Interviewer: How does a binder cover exposed hydrophobic side chains while satisfying the acidic and basic groups around them? That is the problem at this largely helical site on the bacterial ribonuclease VapC.

The target sequence: MKYLLDTNVLVDYLRKNVRINEDVLESGAGISILTQGELYYGAFKSKAPEVNLVLIDDMISEYGFPVIDIDDKAVLEYARVKANLEEKGKRLEDLDLLIAASALSIKLTLVTRNVKHFERIKGLKLLRV

The starting minibinder, 67 residues long: DLDEAERMLDRYEDRVAGHRRARRRVQYARDILAEVRGDDISPEEREEYLRALRILMARLIESARKL

Backbone model:
């Protein structure tokens, strides 16, 4: 597995049926459990939660995405990155930091539409989509 | 539009019979179609159901091309 898909990539697929790059899928792609939680949150905020939950589950099943838990290594990377950014007067939302830290902890490349958002995190590999 | 969607589901159901995930997708689409044809949902819910149906149909067509 080489890639971690950021939430905005999956939202584009779910809402606009924008295809995920086939080379990314073939190299192995997963999602954070936090990204799964964000997708479910969006479904519960929608006018029709049940159909949006169906779309999320259908996507995960179709691609067979591994769902990656937040473990001790991810939490340690999160704390390190957060402290480093704050020393430089920079901040990211904790959810974004934890997703980025998960990618760092297991050396995955984060696939995102918003490279500028994550580029300030040292050592994090990014793939713009 | 809805009648066309149902005809497409009928055609693809036989093609995907050996594929569990594709069969489940057909069933999801049929369930959504039934809700849209009823009158138990609001106009806002109906719009969400129609969007979901369109996406599931597109996914079904794409996956069936590989069979």
């Amino acid at each position: 597995m080489k890639y971690l898909l950021d939430t905005n990539v999956l939202v584009d697929y779910l809402r606009k049926n924008v295809r995920i790059n086939e080379d990314v899928l073939e190299s192995g792609a997963g999602i954070s459990i936090l990204t799964q939680g964000e997708l479910y949150y969006g479904a519960f905020k929608s006018k029709a939660p049940e159909v949006n939950l169906v779309l999320i589950d259908d996507m995960i099943s179709e691609y067979g995405f591994p769902v990656i838990d937040i473990d001790d290594k991810a939490v340690l990377e999160y704390a390190r990155v957060k402290a480093n950014l704050e020393e430089k007067g920079k901040r990211l939302e904790d959810l974004d930091l934890l997703i980025a830290a998960s990618a760092l902890s297991i050396k995955l490349t984060l696939v995102t539409r918003n490279v500028k958002h994550f580029e300030r995190i040292k050592g994090l590999k990014l793939l713009r989509v | 539009d809805l009648d066309e969607a149902e005809r497409m589901l009928d055609r693809y159901e036989d093609r995907v019979a050996g594929h569990r995930r594709a069969r489940r997708r057909v069933q999801y689409a049929r369930d959504i179609l039934a809700e849209v044809r009823g009158d138990d949902i609001s106009p806002e819910e109906r719009e969400e159901y129609l969007r979901a149906l369109r996406i599931l149909m597109a996914r079904l067509i794409e996956s069936a091309r590989k069979l």

Designer: Every structure and binding change here comes from a computed model of the complex, with nothing measured.

Interviewer: What does the first step, R25Y+A52E, do?

Designer: It is predicted to bind far worse, and the binder has no reliable placement. Its Arg25, on helix 2, had salt bridges to target Asp58 and Glu62, while its Ala52, on helix 3, lay against target Val51 and Leu55. Losing the bridges or pressing a charge into hydrophobic surface could be responsible.

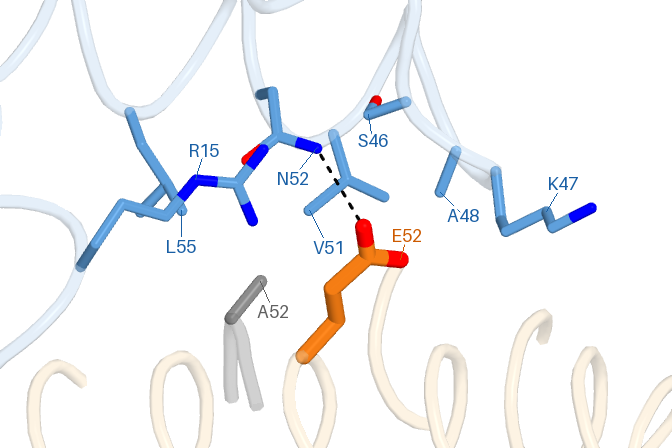
A52E near target Val51 and Leu55, with the old side chain gray, the new one orange and target residues blue. These views use one predicted model apiece and draw its polar contacts as dashes; a bond that most other predictions lack is treated as absent in the text.

Interviewer: And E62R, on helix 3?

Designer: Predicted binding is about the same, so the starting design remains the current lead. A salt bridge to target Arg19 gives way to two neighboring positive charges. The contacts don't explain why that is tolerated.

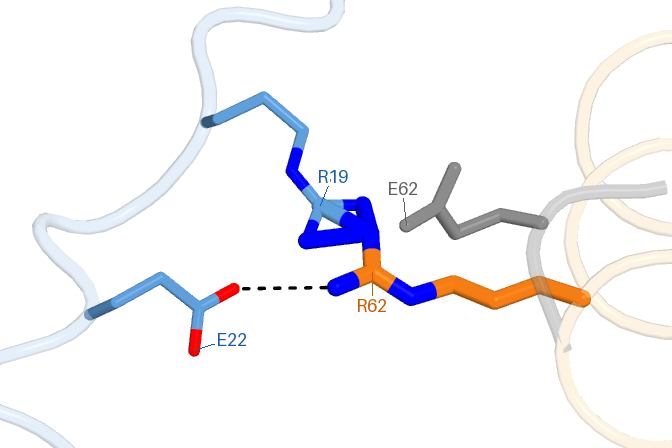
E62R with target Arg19 and Glu22.

Interviewer: What about I32P+R51T?

Designer: That pair is predicted to bind far worse, with no dependable arrangement of the complex. Binder Ile32 touched target Val51, and binder Arg51 hydrogen-bonded to target Asn52 and the Leu14 backbone. Proline may distort helix 2, and threonine may be too short for those bonds.

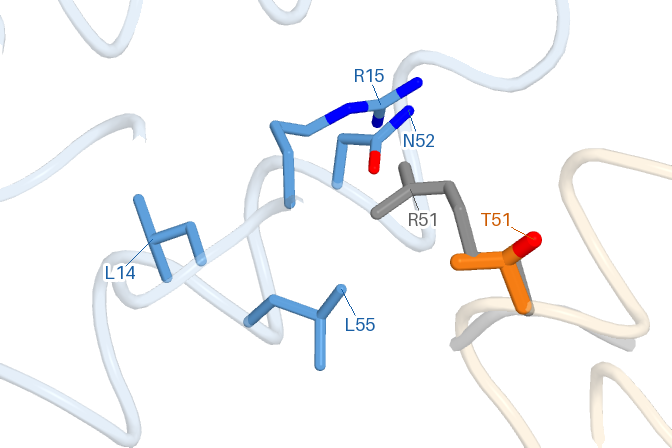
R51T with target Leu14 and Asn52.

Interviewer: How does Y28R+L56Y fare?

Designer: It is predicted to bind better and becomes the current lead. On helix 2, Arg28 keeps tyrosine's contact with target Val54 and adds a salt bridge to target Asp58. On helix 3, Tyr56 keeps leucine's packing against target Leu55 and Asp58 and hydrogen-bonds to the latter. Both suit that carboxylate, which loses its bridge to binder Arg25, but neither can take sole credit.

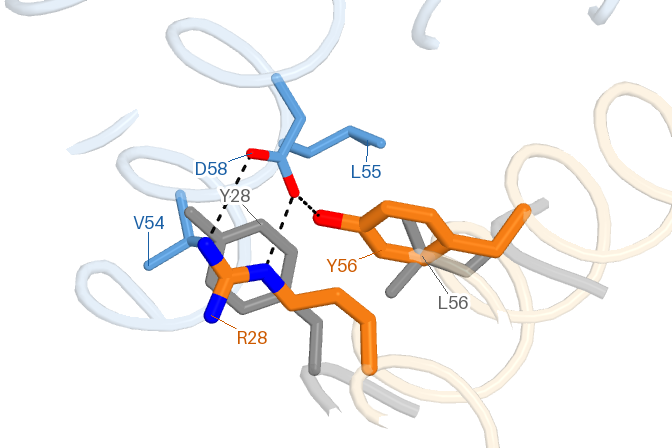
Y28R+L56Y with target Val54, Leu55 and Asp58.

Interviewer: From there, R28L+A52F?

Designer: Far worse predicted binding, with the binder's position uncertain. Leucine cannot replace the bridge to target Asp58. Binder Ala52 only grazed target Val51 and Leu55, but there may be too little room for a ring.

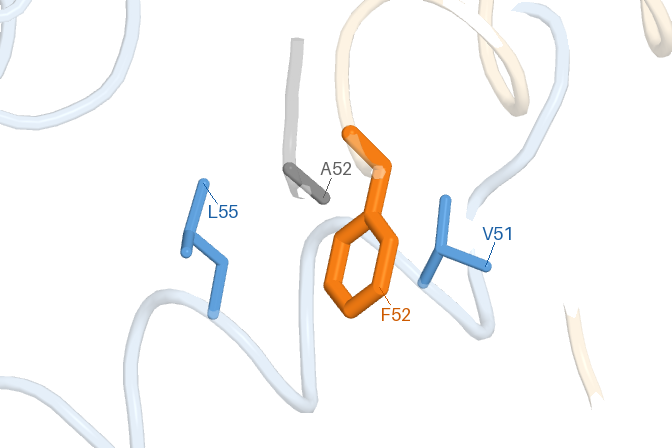
A52F with target Val51 and Leu55.

Interviewer: What happens with R59F?

Designer: This mutation is predicted to bind better and is carried forward. Arg59, on helix 3, bridged to target Glu62 and hydrogen-bonded to target Tyr63. Phenylalanine instead rests against target Asp58, Met59 and Glu62, and binder Arg25 regains its Asp58 bridge. Broad packing seems to outweigh the lost polar contacts, which include those of binder Arg51.

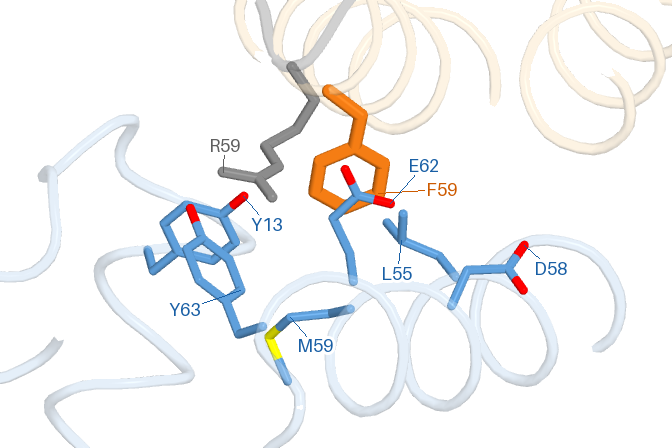
R59F with target Asp58, Met59, Glu62 and Tyr63.

Interviewer: And Y49P?

Designer: It is predicted to bind worse. Binder Tyr49 covered target Ala48 and Val51, which proline hardly reaches. Nearby contacts with target Lys47 and Val51 also disappear, suggesting that proline disturbs how helix 3 sits.

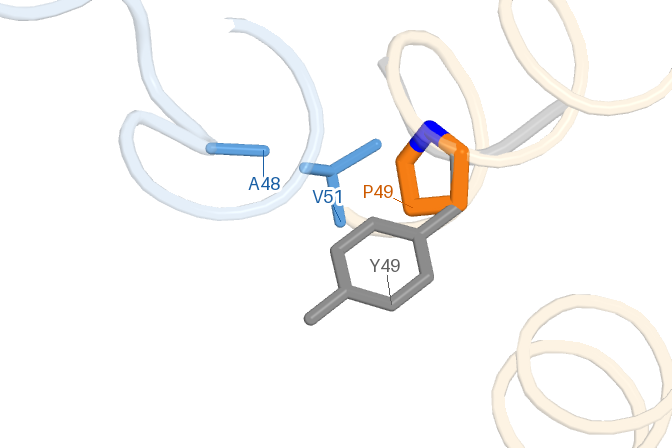
Y49P with target Ala48 and Val51.

Interviewer: What comes of E48M+R51K?

Designer: The variant is expected to bind far worse. Glu48, on helix 3, had a salt bridge to target Arg15 and a hydrogen bond to target Asn52, and methionine makes neither. Binder Lys51 reaches the Arg15 backbone, apparently too little to compensate.

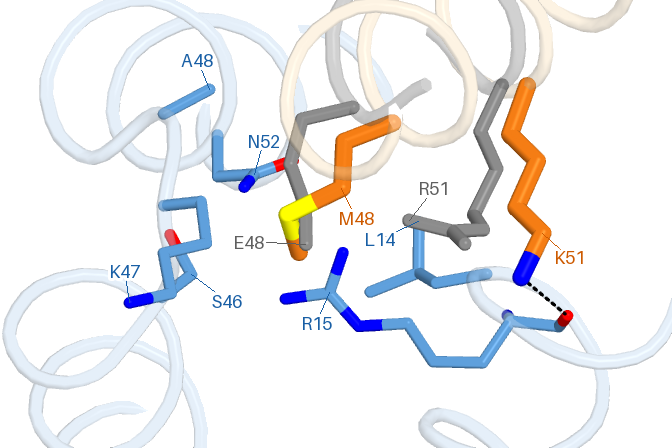
E48M+R51K with target Arg15, Lys47 and Asn52.

Interviewer: How about Y56W+F59V?

Designer: That is also predicted to bind far worse. Binder Trp56 preserves tyrosine's contacts and adds target Val54, but binder Val59 loses target Asp58 and Met59, keeping only Glu62. The smaller side chain is a plausible cause, though it isn't isolated.

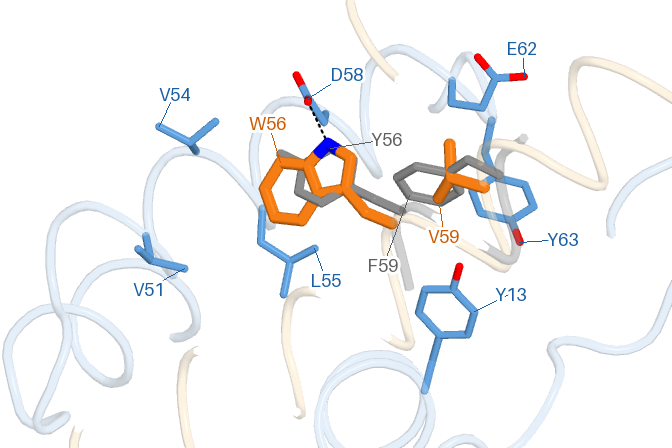
Y56W+F59V with target Val54, Leu55, Asp58 and Glu62.

Interviewer: What does R51N+E62R give?

Designer: Better predicted binding, and a new current lead. Binder Arg51 sat beside the similarly charged target Arg15. Asparagine removes that pairing and hydrogen-bonds to the target Leu14 backbone, as binder Arg54 now does. Binder Arg62 bridges to target Glu22 and touches target Tyr63, where glutamate had no lasting partner. Binder Phe59 also gains target Tyr13 and Leu55. E62R alone was neutral earlier, so any benefit from it probably depends on its surroundings.

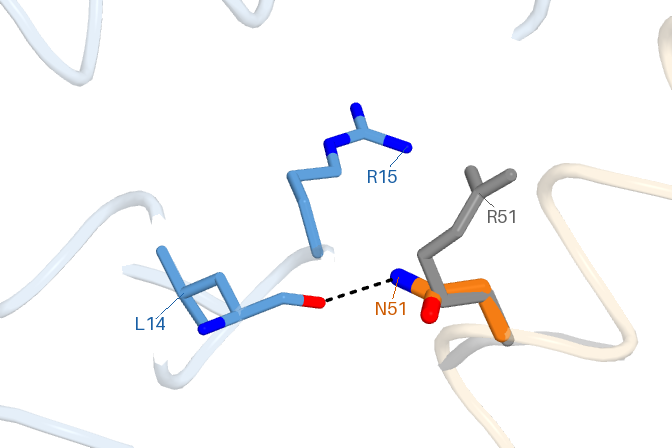
R51N with target Leu14 and Arg15.

Interviewer: And E48Y on that design?

Designer: It is predicted to bind worse. The ring lies against target Arg15, Ser46, Lys47 and Ala48, but the Arg15 salt bridge and Asn52 hydrogen bond are gone. This single mutation suggests that charge and hydrogen bonding matter more here than added surface.

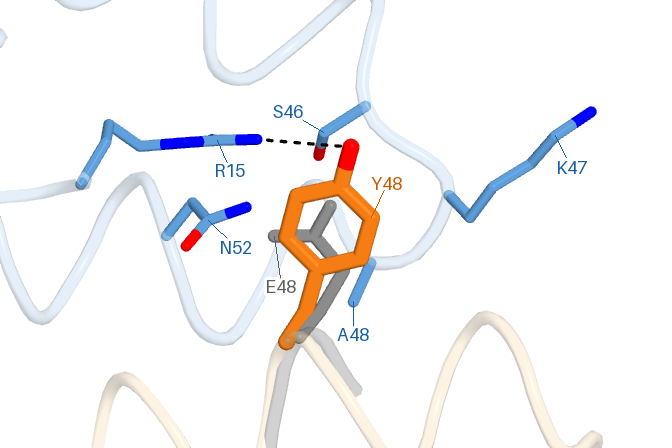
E48Y with target Arg15, Ser46, Lys47, Ala48 and Asn52.

Interviewer: What about M8I+A58D?

Designer: Predicted binding is essentially unchanged, so neither is kept. Position 8, on helix 1, has no stable target contact either way. The binder's new Asp58 hydrogen-bonds to target Tyr13, without evident benefit.

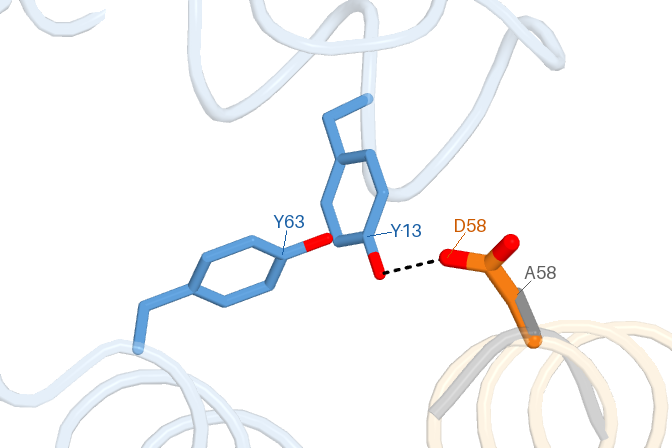
A58D with target Tyr13 and Tyr63.

Interviewer: How does R25K+F59M compare?

Designer: It is expected to bind about as well, and the current lead stays. Binder Lys25 keeps the bridge to target Glu62 but loses the one to Asp58. Methionine reaches less of the target than phenylalanine, yet still covers target Asp58, Met59 and Glu62, which may suffice.

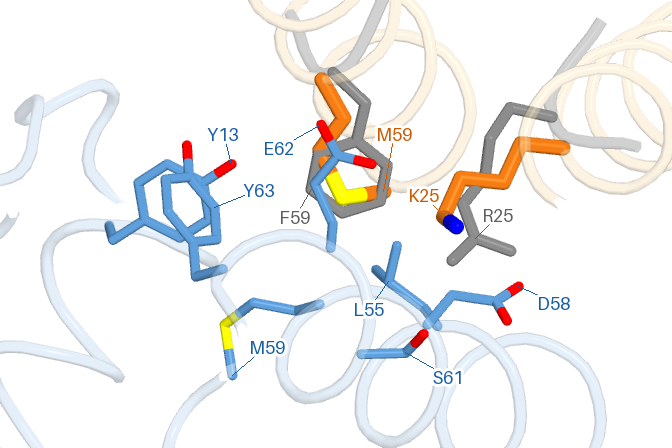
R25K+F59M with target Asp58, Met59 and Glu62.

Interviewer: And R25Y+E45Q?

Designer: Modelled binding again holds level, and the pair isn't adopted. Binder Tyr25 trades salt bridges for a hydrogen bond to target Glu62, while binder Gln45 settles against target Lys47. Binder Arg21 and Arg24 take up bridges to target Glu62 and Asp58, perhaps compensating. This points toward A52E as the trouble in the first step, although the background differs.

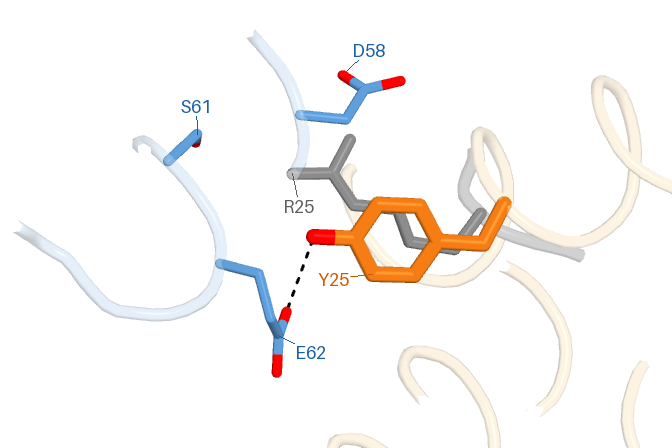
R25Y with target Asp58, Ser61 and Glu62.

Interviewer: What follows from R25H+F59V?

Designer: This one is predicted to bind worse. Histidine touches target Asp58 and Glu62 without bridging to them, and valine retains only target Glu62 from phenylalanine's wide patch. Both variants with Val59 lose ground, consistent with a need for reach there.

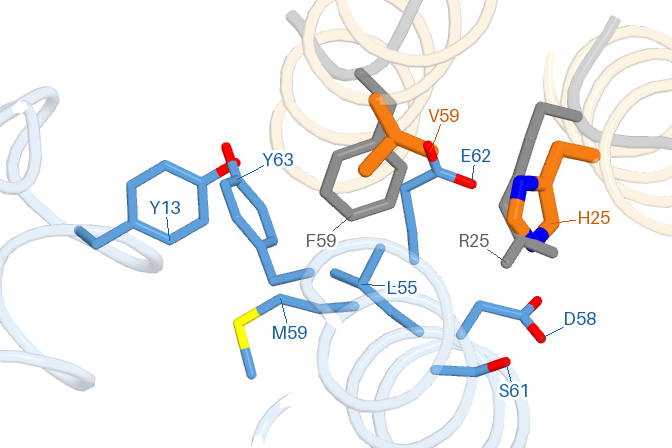
R25H+F59V with target Tyr13, Asp58, Met59 and Glu62.

Interviewer: How about Y56R+R62L?

Designer: Predicted binding is far worse. Binder Arg56 forms a salt bridge to target Asp58 but loses the ring's packing on it, and binder Leu62 cannot bridge to target Glu22. Either loss could matter, and the new bridge doesn't rescue the pair.

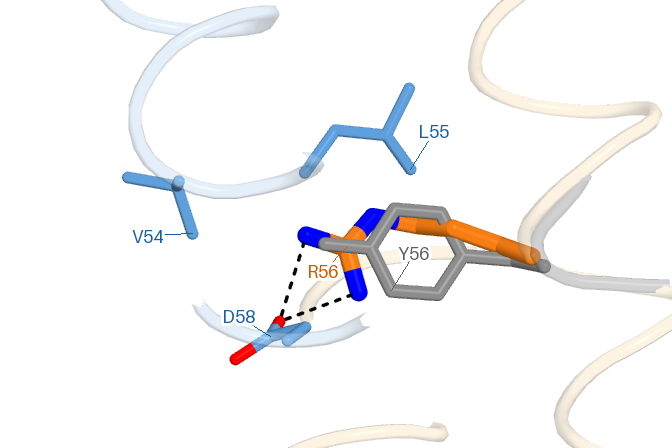
Y56R with target Val54, Leu55 and Asp58.

Interviewer: And R25H+E48R?

Designer: It is predicted to bind worse. Binder Arg48 puts a positive charge beside target Arg15, where glutamate supplied attraction, and loses the bond to target Asn52. Binder His25 gives up its salt bridges, though neighboring arginines step in, so the charge reversal looks the likelier cause.

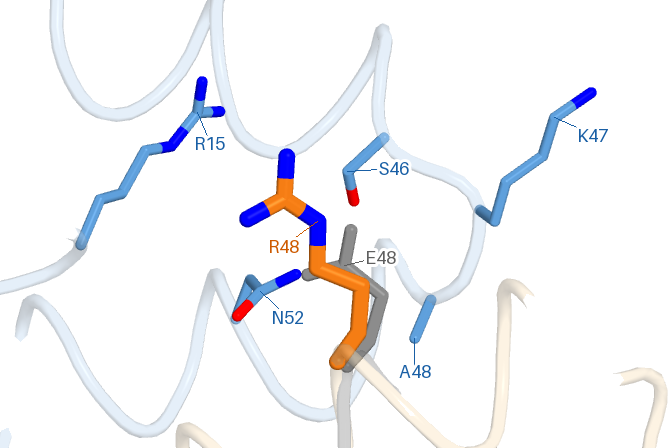
E48R with target Arg15, Ala48 and Asn52.

Interviewer: Which design comes out best overall?

Designer: The one carrying Y28R+R51N+L56Y+R59F+E62R. It is predicted to bind far better than the start, with a confidently modelled interface.

Its sequence: DLDEAERMLDRYEDRVAGHRRARRRVQRARDILAEVRGDDISPEEREEYLNALRIYMAFLIRSARKL

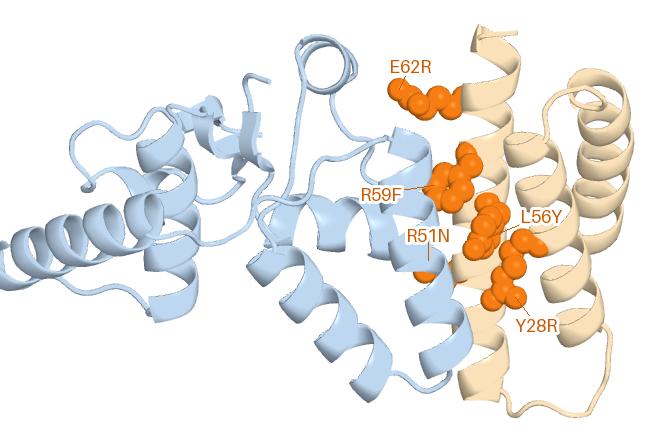
The final complex, with the target pale blue, the binder pale orange and side chains that differ from the start as orange spheres.

Interviewer: So what does this target want from a binder?

Designer: The predictions favor large side chains over the target helix bearing Leu55, Asp58 and Met59: tyrosine at binder position 56 and phenylalanine at 59, where methionine also seems acceptable. Binder Ile32, Tyr49 and Ile55 extend that packing.

Around it, they favor complementary charges. Binder Glu48 meets target Arg15 and Asn52, binder Arg62 meets target Glu22, and the arginine-rich helix 2 faces target Asp58 and Glu62, with some freedom at position 25. Neutral, polar Asn51 suits the target backbone near Leu14.

They disfavor proline in the contacting helices and losing the acid at binder position 48. Less certainly, because the mutations come in pairs, they also disfavor valine at 59 and a charged or bulky side chain at 52.